Researcher: The target is an ERCC4 domain-containing protein from a marine sediment metagenome.

Target sequence: MVFDKDAETKKMSPQIDGIIYSGVPLLEFTDVAIVEKEQVKAILEVKSYIHTPAIFGEKSGGSRDSRSGLAYAFEQRKTFLPSGARYILFAFGLYSGYSDVKVITRLKKVCHSYAVVLREEPKIERQRGKEHWEYNFDNSISRLIEWLRNLS

Starting minibinder: PRSFEVVEDPARARIRVTKLDADGRPLLTIALSLSDPAAADPLSLVSTIVGYALFGEEFLEYRRAREERRR

Backbone model:
């Protein structure tokens, strides 16, 4: 969890799947670490599989499914990032019927960095002879590793 | 002397890896706590990729040795 002591109302972040931070945490239990916002280098959101509604859904709280979307998760968590820190989306699988360009353009709007292990090709592309799964979609795993190496 | 420390609770899909300086003080930590109780495989993959990127070959050797104990 991330504590923002400089916010006017003293805020704690929602539950966060992963945090990369420097120094000693404010509080450390066997299953919880609480860090100050200024210690944070990255926040990770880990997803098993993401689909078109999660990818392209609006961040608004008025839609029933918008709260499970990537835009909503990003908006809730980005205020806990100091300058230079990144919100990282790590997804094991991704499916969308939209083109790769449209998917990539959208992903850049809902996180600072993404890593997608497997991109599931649409049925049309598979019927044209493409492999069912594209590993390391958009070279995103490699780019994430490179960025992480520069933190240490 | 180790260059990192690992605290792990696979049953709760949680791991924390800390790189240490020469004096044993924490430099950088990756802490993962996945909310899905069935997330052991996702935890292993994410922590291996991130841990390798942050901490190098030493972390991979730890993962290999631990995997041998659990098999």
């Amino acid at each position: 969890m991330v504590f923002d002591k400089d916010a006017e109302t003293k805020k704690m972040s929602p539950q966060i799947d992963g945090i990369i931070y420097s120094g000693v945490p404010l509080l450390e239990f066997t299953d919880v670490a609480i860090v100050e916002k200024e210690q944070v280098k990255a926040i990770l959101e880990v997803k098993s599989y993401i689909h078109t509604p999660a990818i392209f859904g609006e961040k608004s709280g008025g839609s029933r499914d918008s709260r499970s979307g990537l835009a909503y998760a990003f908006e809730q968590r980005k205020t806990f990032l100091p300058s230079g820190a990144r919100y990282i989306l790590f997804a094991f699988g991704l499916y969308s019927g939209y083109s790769d360009v449209k998917v990539i353009t959208r992903l850049k709007k809902v996180c600072h960095s993404y890593a997608v292990v497997l991109r599931e090709e649409p049925k049309i592309e598979r019927q044209r002879g493409k492999e069912h799964w594209e590993y390391n979609f958009d070279n995103s795993i490699s780019r994430l590793i490179e960025w992480l190496r520069n933190l240490s | 002397p180790r260059s990192f420390e690992v605290v792990e609770d696979p049953a709760r899909a949680r791991i924390r890896v800390t790189k240490l300086d020469a004096d044993g003080r924490p430099l950088l930590t990756i802490a993962l706590s996945l909310s899905d109780p069935a997330a052991a495989d996702p935890l292993s993959l994410v922590s291996t990729i991130v841990g390798y990127a942050l901490f190098g070959e030493e972390f991979l050797e730890y993962r290999r040795a631990r995997e041998e104990r659990r098999r």

Modeller: The structures and binding effects here may be plausible, but all are computed, not measured.

Researcher: Round one is Ala31Gly. The binder's Ala31, on its third strand, makes a backbone hydrogen bond with target Ile19. Does predicted binding improve?

Modeller: No, it is neither better nor worse. Glycine keeps that bond, which needs no side chain.

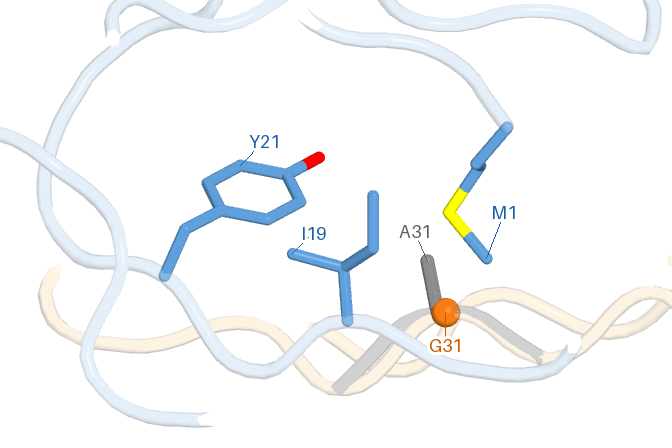
Ala31Gly near target Ile19 and Tyr21, with the old side chain gray, the new one orange and target residues blue. Only one of the repeated predictions is pictured each time, with dashes for its possible hydrogen bonds; the description keeps to bonds found in a majority of the models.

Researcher: Ala31Ser changes the same partner of target Ile19. My claim is that it and the best design so far bind about equally in the model. True?

Modeller: True. The backbone bond persists, and the hydroxyl finds no steady partner on the target. We keep alanine.

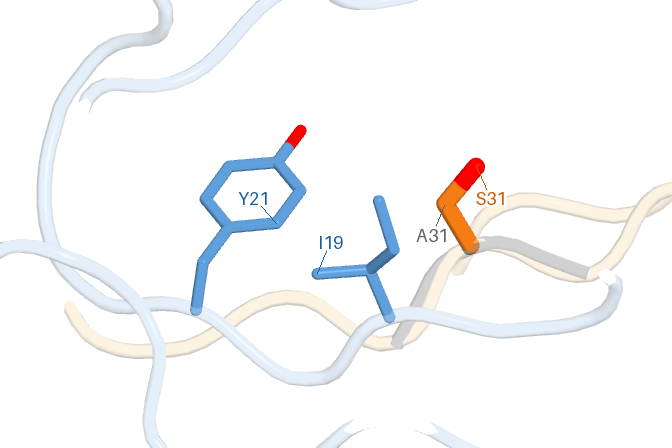
Ala31Ser near target Ile19 and Tyr21.

Researcher: Leu34Tyr replaces a third-strand leucine resting against target Asp17 and Val46. True or false: predicted binding is less tight.

Modeller: False, it is roughly equal. Tyrosine makes no lasting target contact, and the binder's helix loses some packing, while binder Arg14 gains a hydrogen bond to target Asp31's backbone, perhaps compensating. Leucine stays.

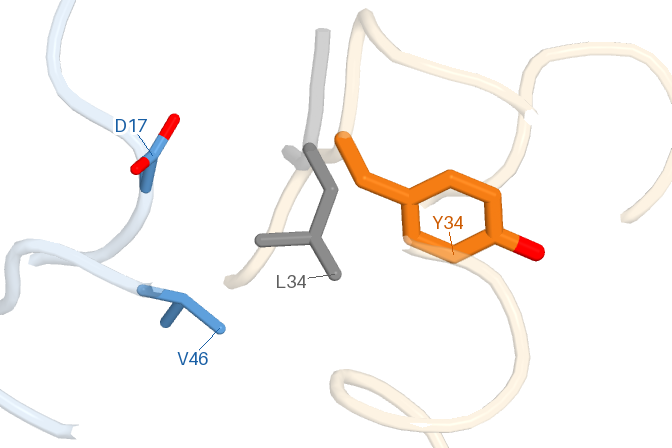
Leu34Tyr near target Asp17 and Val46.

Researcher: Leu28Ala shortens a third-strand side chain lying against target Ile20. Is that a predicted improvement?

Modeller: No, a regression. Alanine only grazes target Tyr21 and Ser22, and binder Leu27 loses its backbone bond to target Gly23. Leucine's hydrophobic bulk probably anchors this end of the strand, so we keep it.

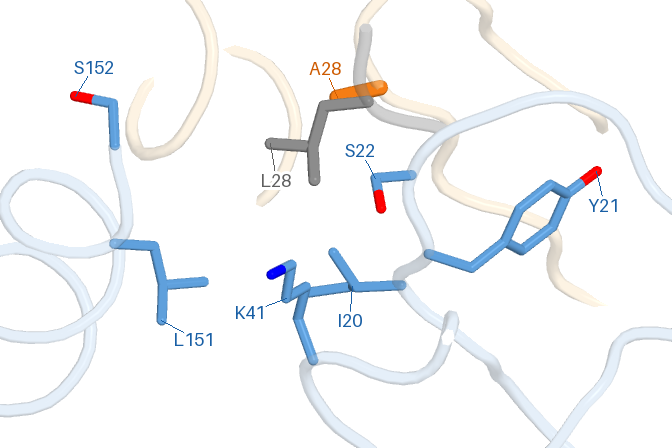
Leu28Ala near target Ile20, Tyr21 and Ser22.

Researcher: Pro42Glu changes a helix residue touching target Phe92. Suppose I claim predicted binding is about equal.

Modeller: False, the variant is predicted to bind better. Glutamate still touches Phe92, and also packs against and hydrogen-bonds to target Ser48. A longer, polar side chain likely reaches a partner that proline cannot. This becomes the best design so far.

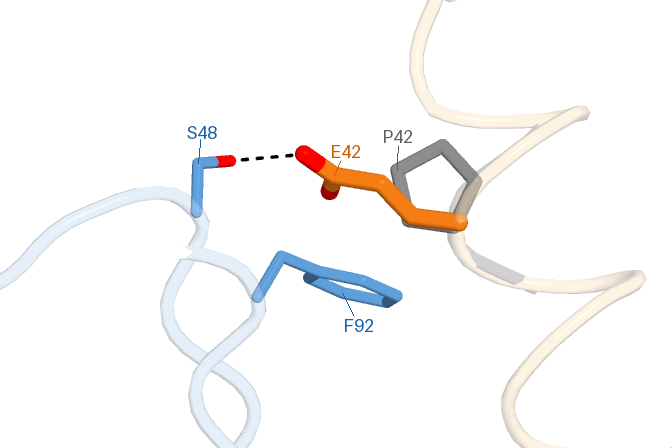
Pro42Glu near target Ser48 and Phe92.

Researcher: On that design, Val50Ile enlarges a helix residue contacting target Leu148. Is it true that modelled binding weakens?

Modeller: No, it is roughly equal. Isoleucine also reaches target Leu44, but binder Leu28 loses target Leu151, so the packing may simply be redistributed. Valine stays.

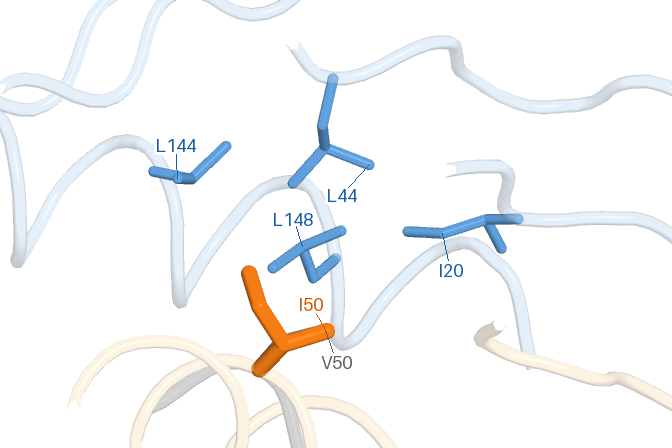
Val50Ile near target Leu44 and Leu148.

Researcher: Arg16Asn, on the second strand, replaces a salt bridge partner of target Glu28. Does that improve predicted binding?

Modeller: No, it is neither better nor worse. Asparagine hardly reaches Glu28, suggesting the salt bridge contributes little. We keep arginine.

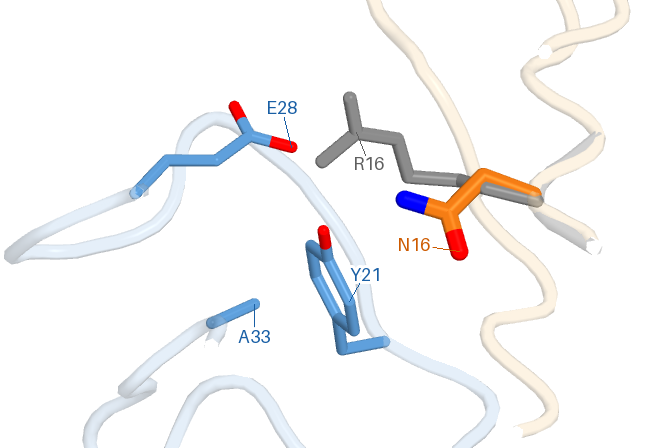
Arg16Asn near target Glu28.

Researcher: Val50Leu revisits the valine against target Leu148. I claim about equal predicted binding. True or false?

Modeller: True. Leucine trades Leu148 for target Leu44, and some packing elsewhere drops away. This site seems to accept several aliphatic shapes, and valine remains.

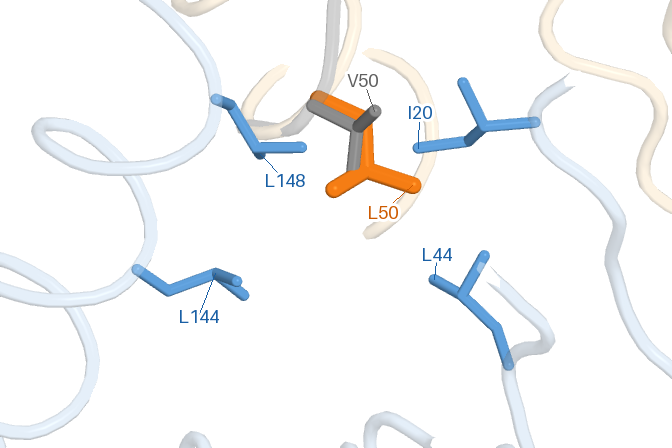
Val50Leu near target Leu44 and Leu148.

Researcher: Leu54Val alters a helix residue that packs against target Ile20 and Leu148, with a backbone bond to target Ser152. True or false: the model has it binding less tightly.

Modeller: False, binding is roughly equal. Valine keeps the bond but loses both hydrophobic contacts, and the contacts don't explain why that costs so little. Leucine stays.

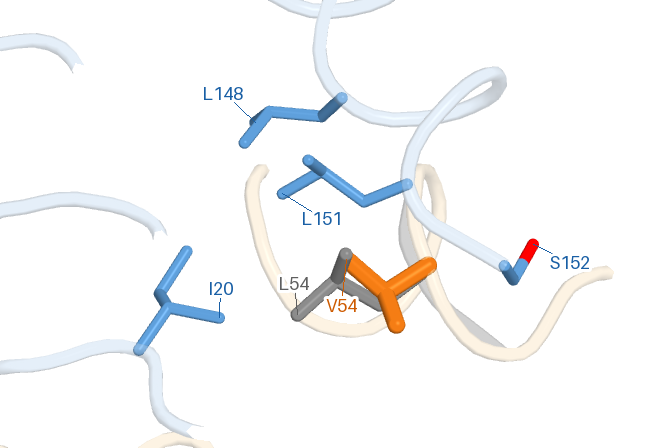
Leu54Val near target Ile20, Leu148 and Ser152.

Researcher: Leu27Val changes the third-strand residue whose backbone pairs with target Gly23. Is binding expected to improve?

Modeller: No, nor to worsen. Valine suits strands and keeps the same bond, so the backbone probably does the work. We retain leucine.

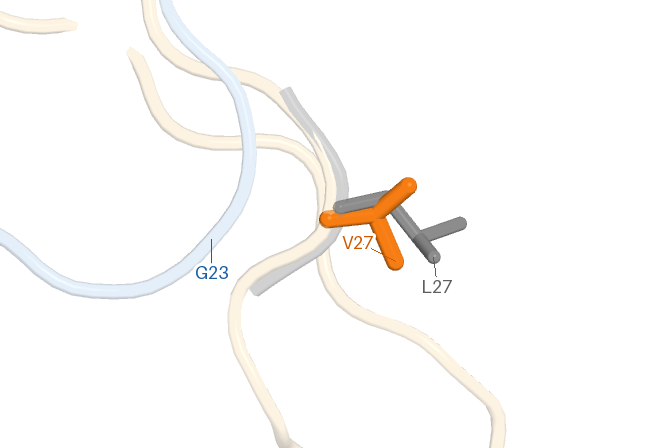
Leu27Val near target Gly23.

Researcher: Glu42Lys reverses the charge of the residue that bonds to target Ser48 and touches target Phe92. Would a claim of about equal predicted binding hold?

Modeller: It would. Lysine reproduces those contacts. A serine hydroxyl can donate or accept a hydrogen bond, so reach and polarity likely matter more than charge. Glutamate stays.

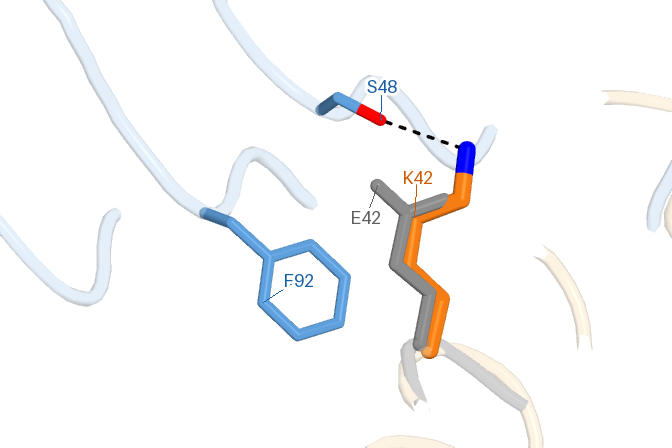
Glu42Lys near target Ser48 and Phe92.

Researcher: Arg16Gln removes the charge paired with target Glu28. True or false: predicted binding is weaker.

Modeller: False, it is roughly equal. Glutamine hydrogen-bonds to Glu28 instead. As with asparagine, the charge looks dispensable, though we keep arginine.

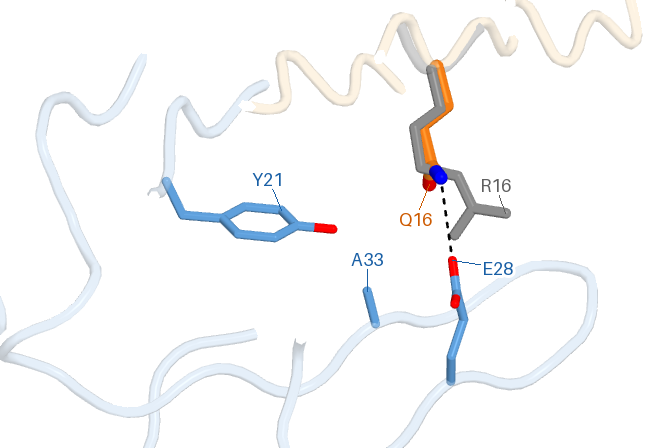
Arg16Gln near target Glu28.

Researcher: Leu34Tyr returns, now alongside binder Glu42, with the leucine still against target Asp17 and Val46. Does the prediction improve?

Modeller: No, it regresses. Tyrosine touches target Val46 but not Asp17. Binder Leu28 loses target Leu151 and Ser152, and binder Ile49 loses target Ile141. Val50Leu loses those too without a penalty, so the contacts don't fully explain this. Tyrosine's effect apparently depends on the surrounding design, and leucine stays.

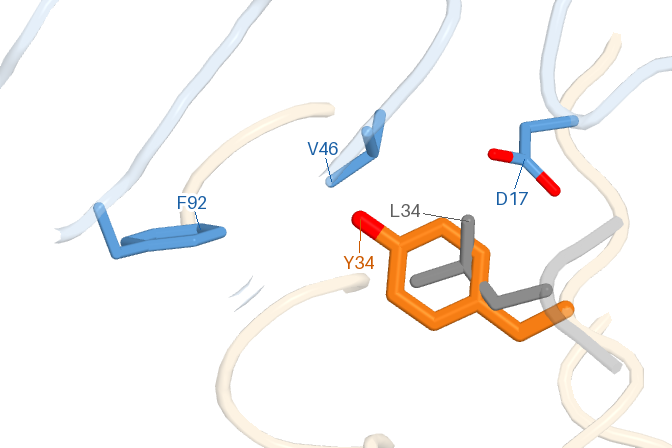
Leu34Tyr near target Asp17, Val46 and Phe92.

Researcher: Arg14Tyr replaces a second-strand arginine that packs against target Asp31 and forms a salt bridge with it. I claim modelled binding is about equal. True?

Modeller: True. Tyrosine lies against target Thr30 and Asp31 and hydrogen-bonds to Thr30's backbone, plausibly making up for the salt bridge. Arginine remains.

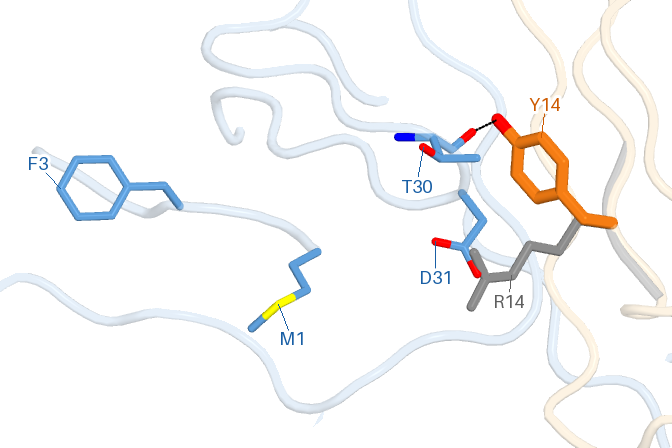
Arg14Tyr near target Thr30 and Asp31.

Researcher: Arg14Pro replaces that same partner of target Asp31. True or false: it is predicted to bind less tightly.

Modeller: True, and by a large margin. Proline has no steady target contact. Binder Ile15 now meets target Thr30 and Asp31, binder Arg16 bonds to target Phe29's backbone, and binder Leu27 loses target Gly23. Since tyrosine is tolerated, the likely cause is strand distortion by proline, with its rigid ring and missing amide hydrogen. We keep arginine.

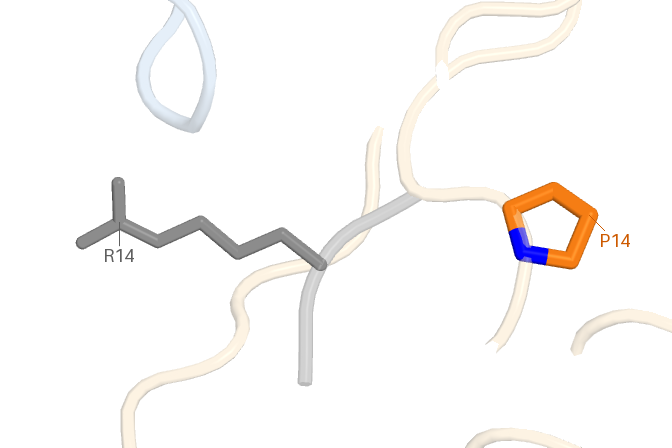
Arg14Pro, with the old binder laid onto the new pose and no target residue close enough to draw.

Researcher: Ala53Gly removes a helix methyl group that contacts target Ile145 and Leu148. Is this a predicted improvement?

Modeller: Yes, an improvement, and we carry it forward. Glycine's backbone hydrogen-bonds to target Arg149, including to its backbone. Binder Tyr52 swaps its Arg149 hydrogen bond for packing against target Ile145, and binder Leu28 gains target Ser22, though binder Val46 loses target Val46 and Phe92. Removing the methyl probably lets the two helices approach more closely.

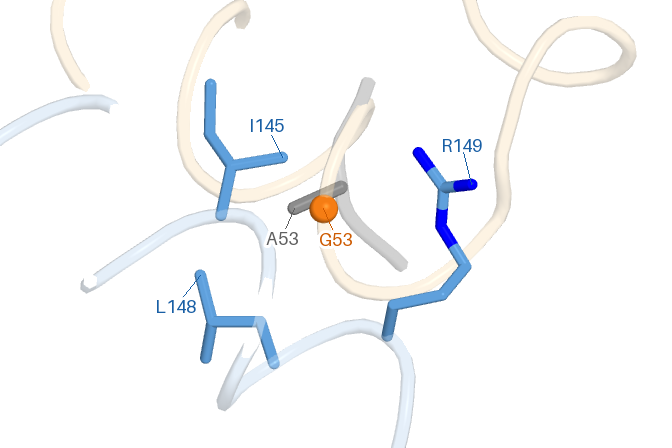
Ala53Gly near target Ile145, Leu148 and Arg149.

Researcher: Which design comes out best overall?

Modeller: The one with Pro42Glu and Ala53Gly, which is predicted to bind better than the start and has a confidently modelled interface.

Final sequence: PRSFEVVEDPARARIRVTKLDADGRPLLTIALSLSDPAAADELSLVSTIVGYGLFGEEFLEYRRAREERRR

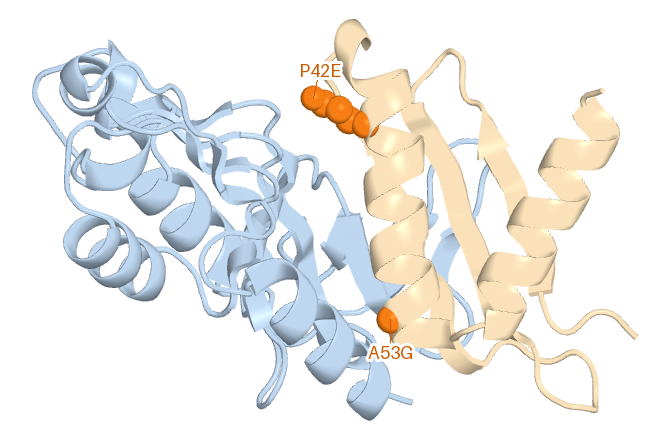
The final complex, with the target pale blue, the binder pale orange and the changed side chains as orange spheres.

Researcher: What does this target want from a binder?

Modeller: The predictions favor a paired strand and a hydrophobic helix face. Binder residues 27, 29, 31 and 33 make backbone bonds to target Gly23, Tyr21, Ile19 and Asp17. Positions 27 and 31 tolerate the modest swaps tried, while 28 favors a sizeable hydrophobic side chain against target Ile20.

On the helix, binder Leu45, Val46 and Ile49, never varied here, cover target Phe92, Phe90, Ile141 and Ile145, and positions 50 and 54 accept more than one aliphatic residue. The predictions prefer a long polar side chain of either charge at 42, reaching target Ser48, and glycine at 53, beside target Arg149.

The salt bridges from binder positions 14 and 16 each appear replaceable. The predictions argue against proline at 14, alanine at 28 and, at least alongside Glu42, tyrosine at 34.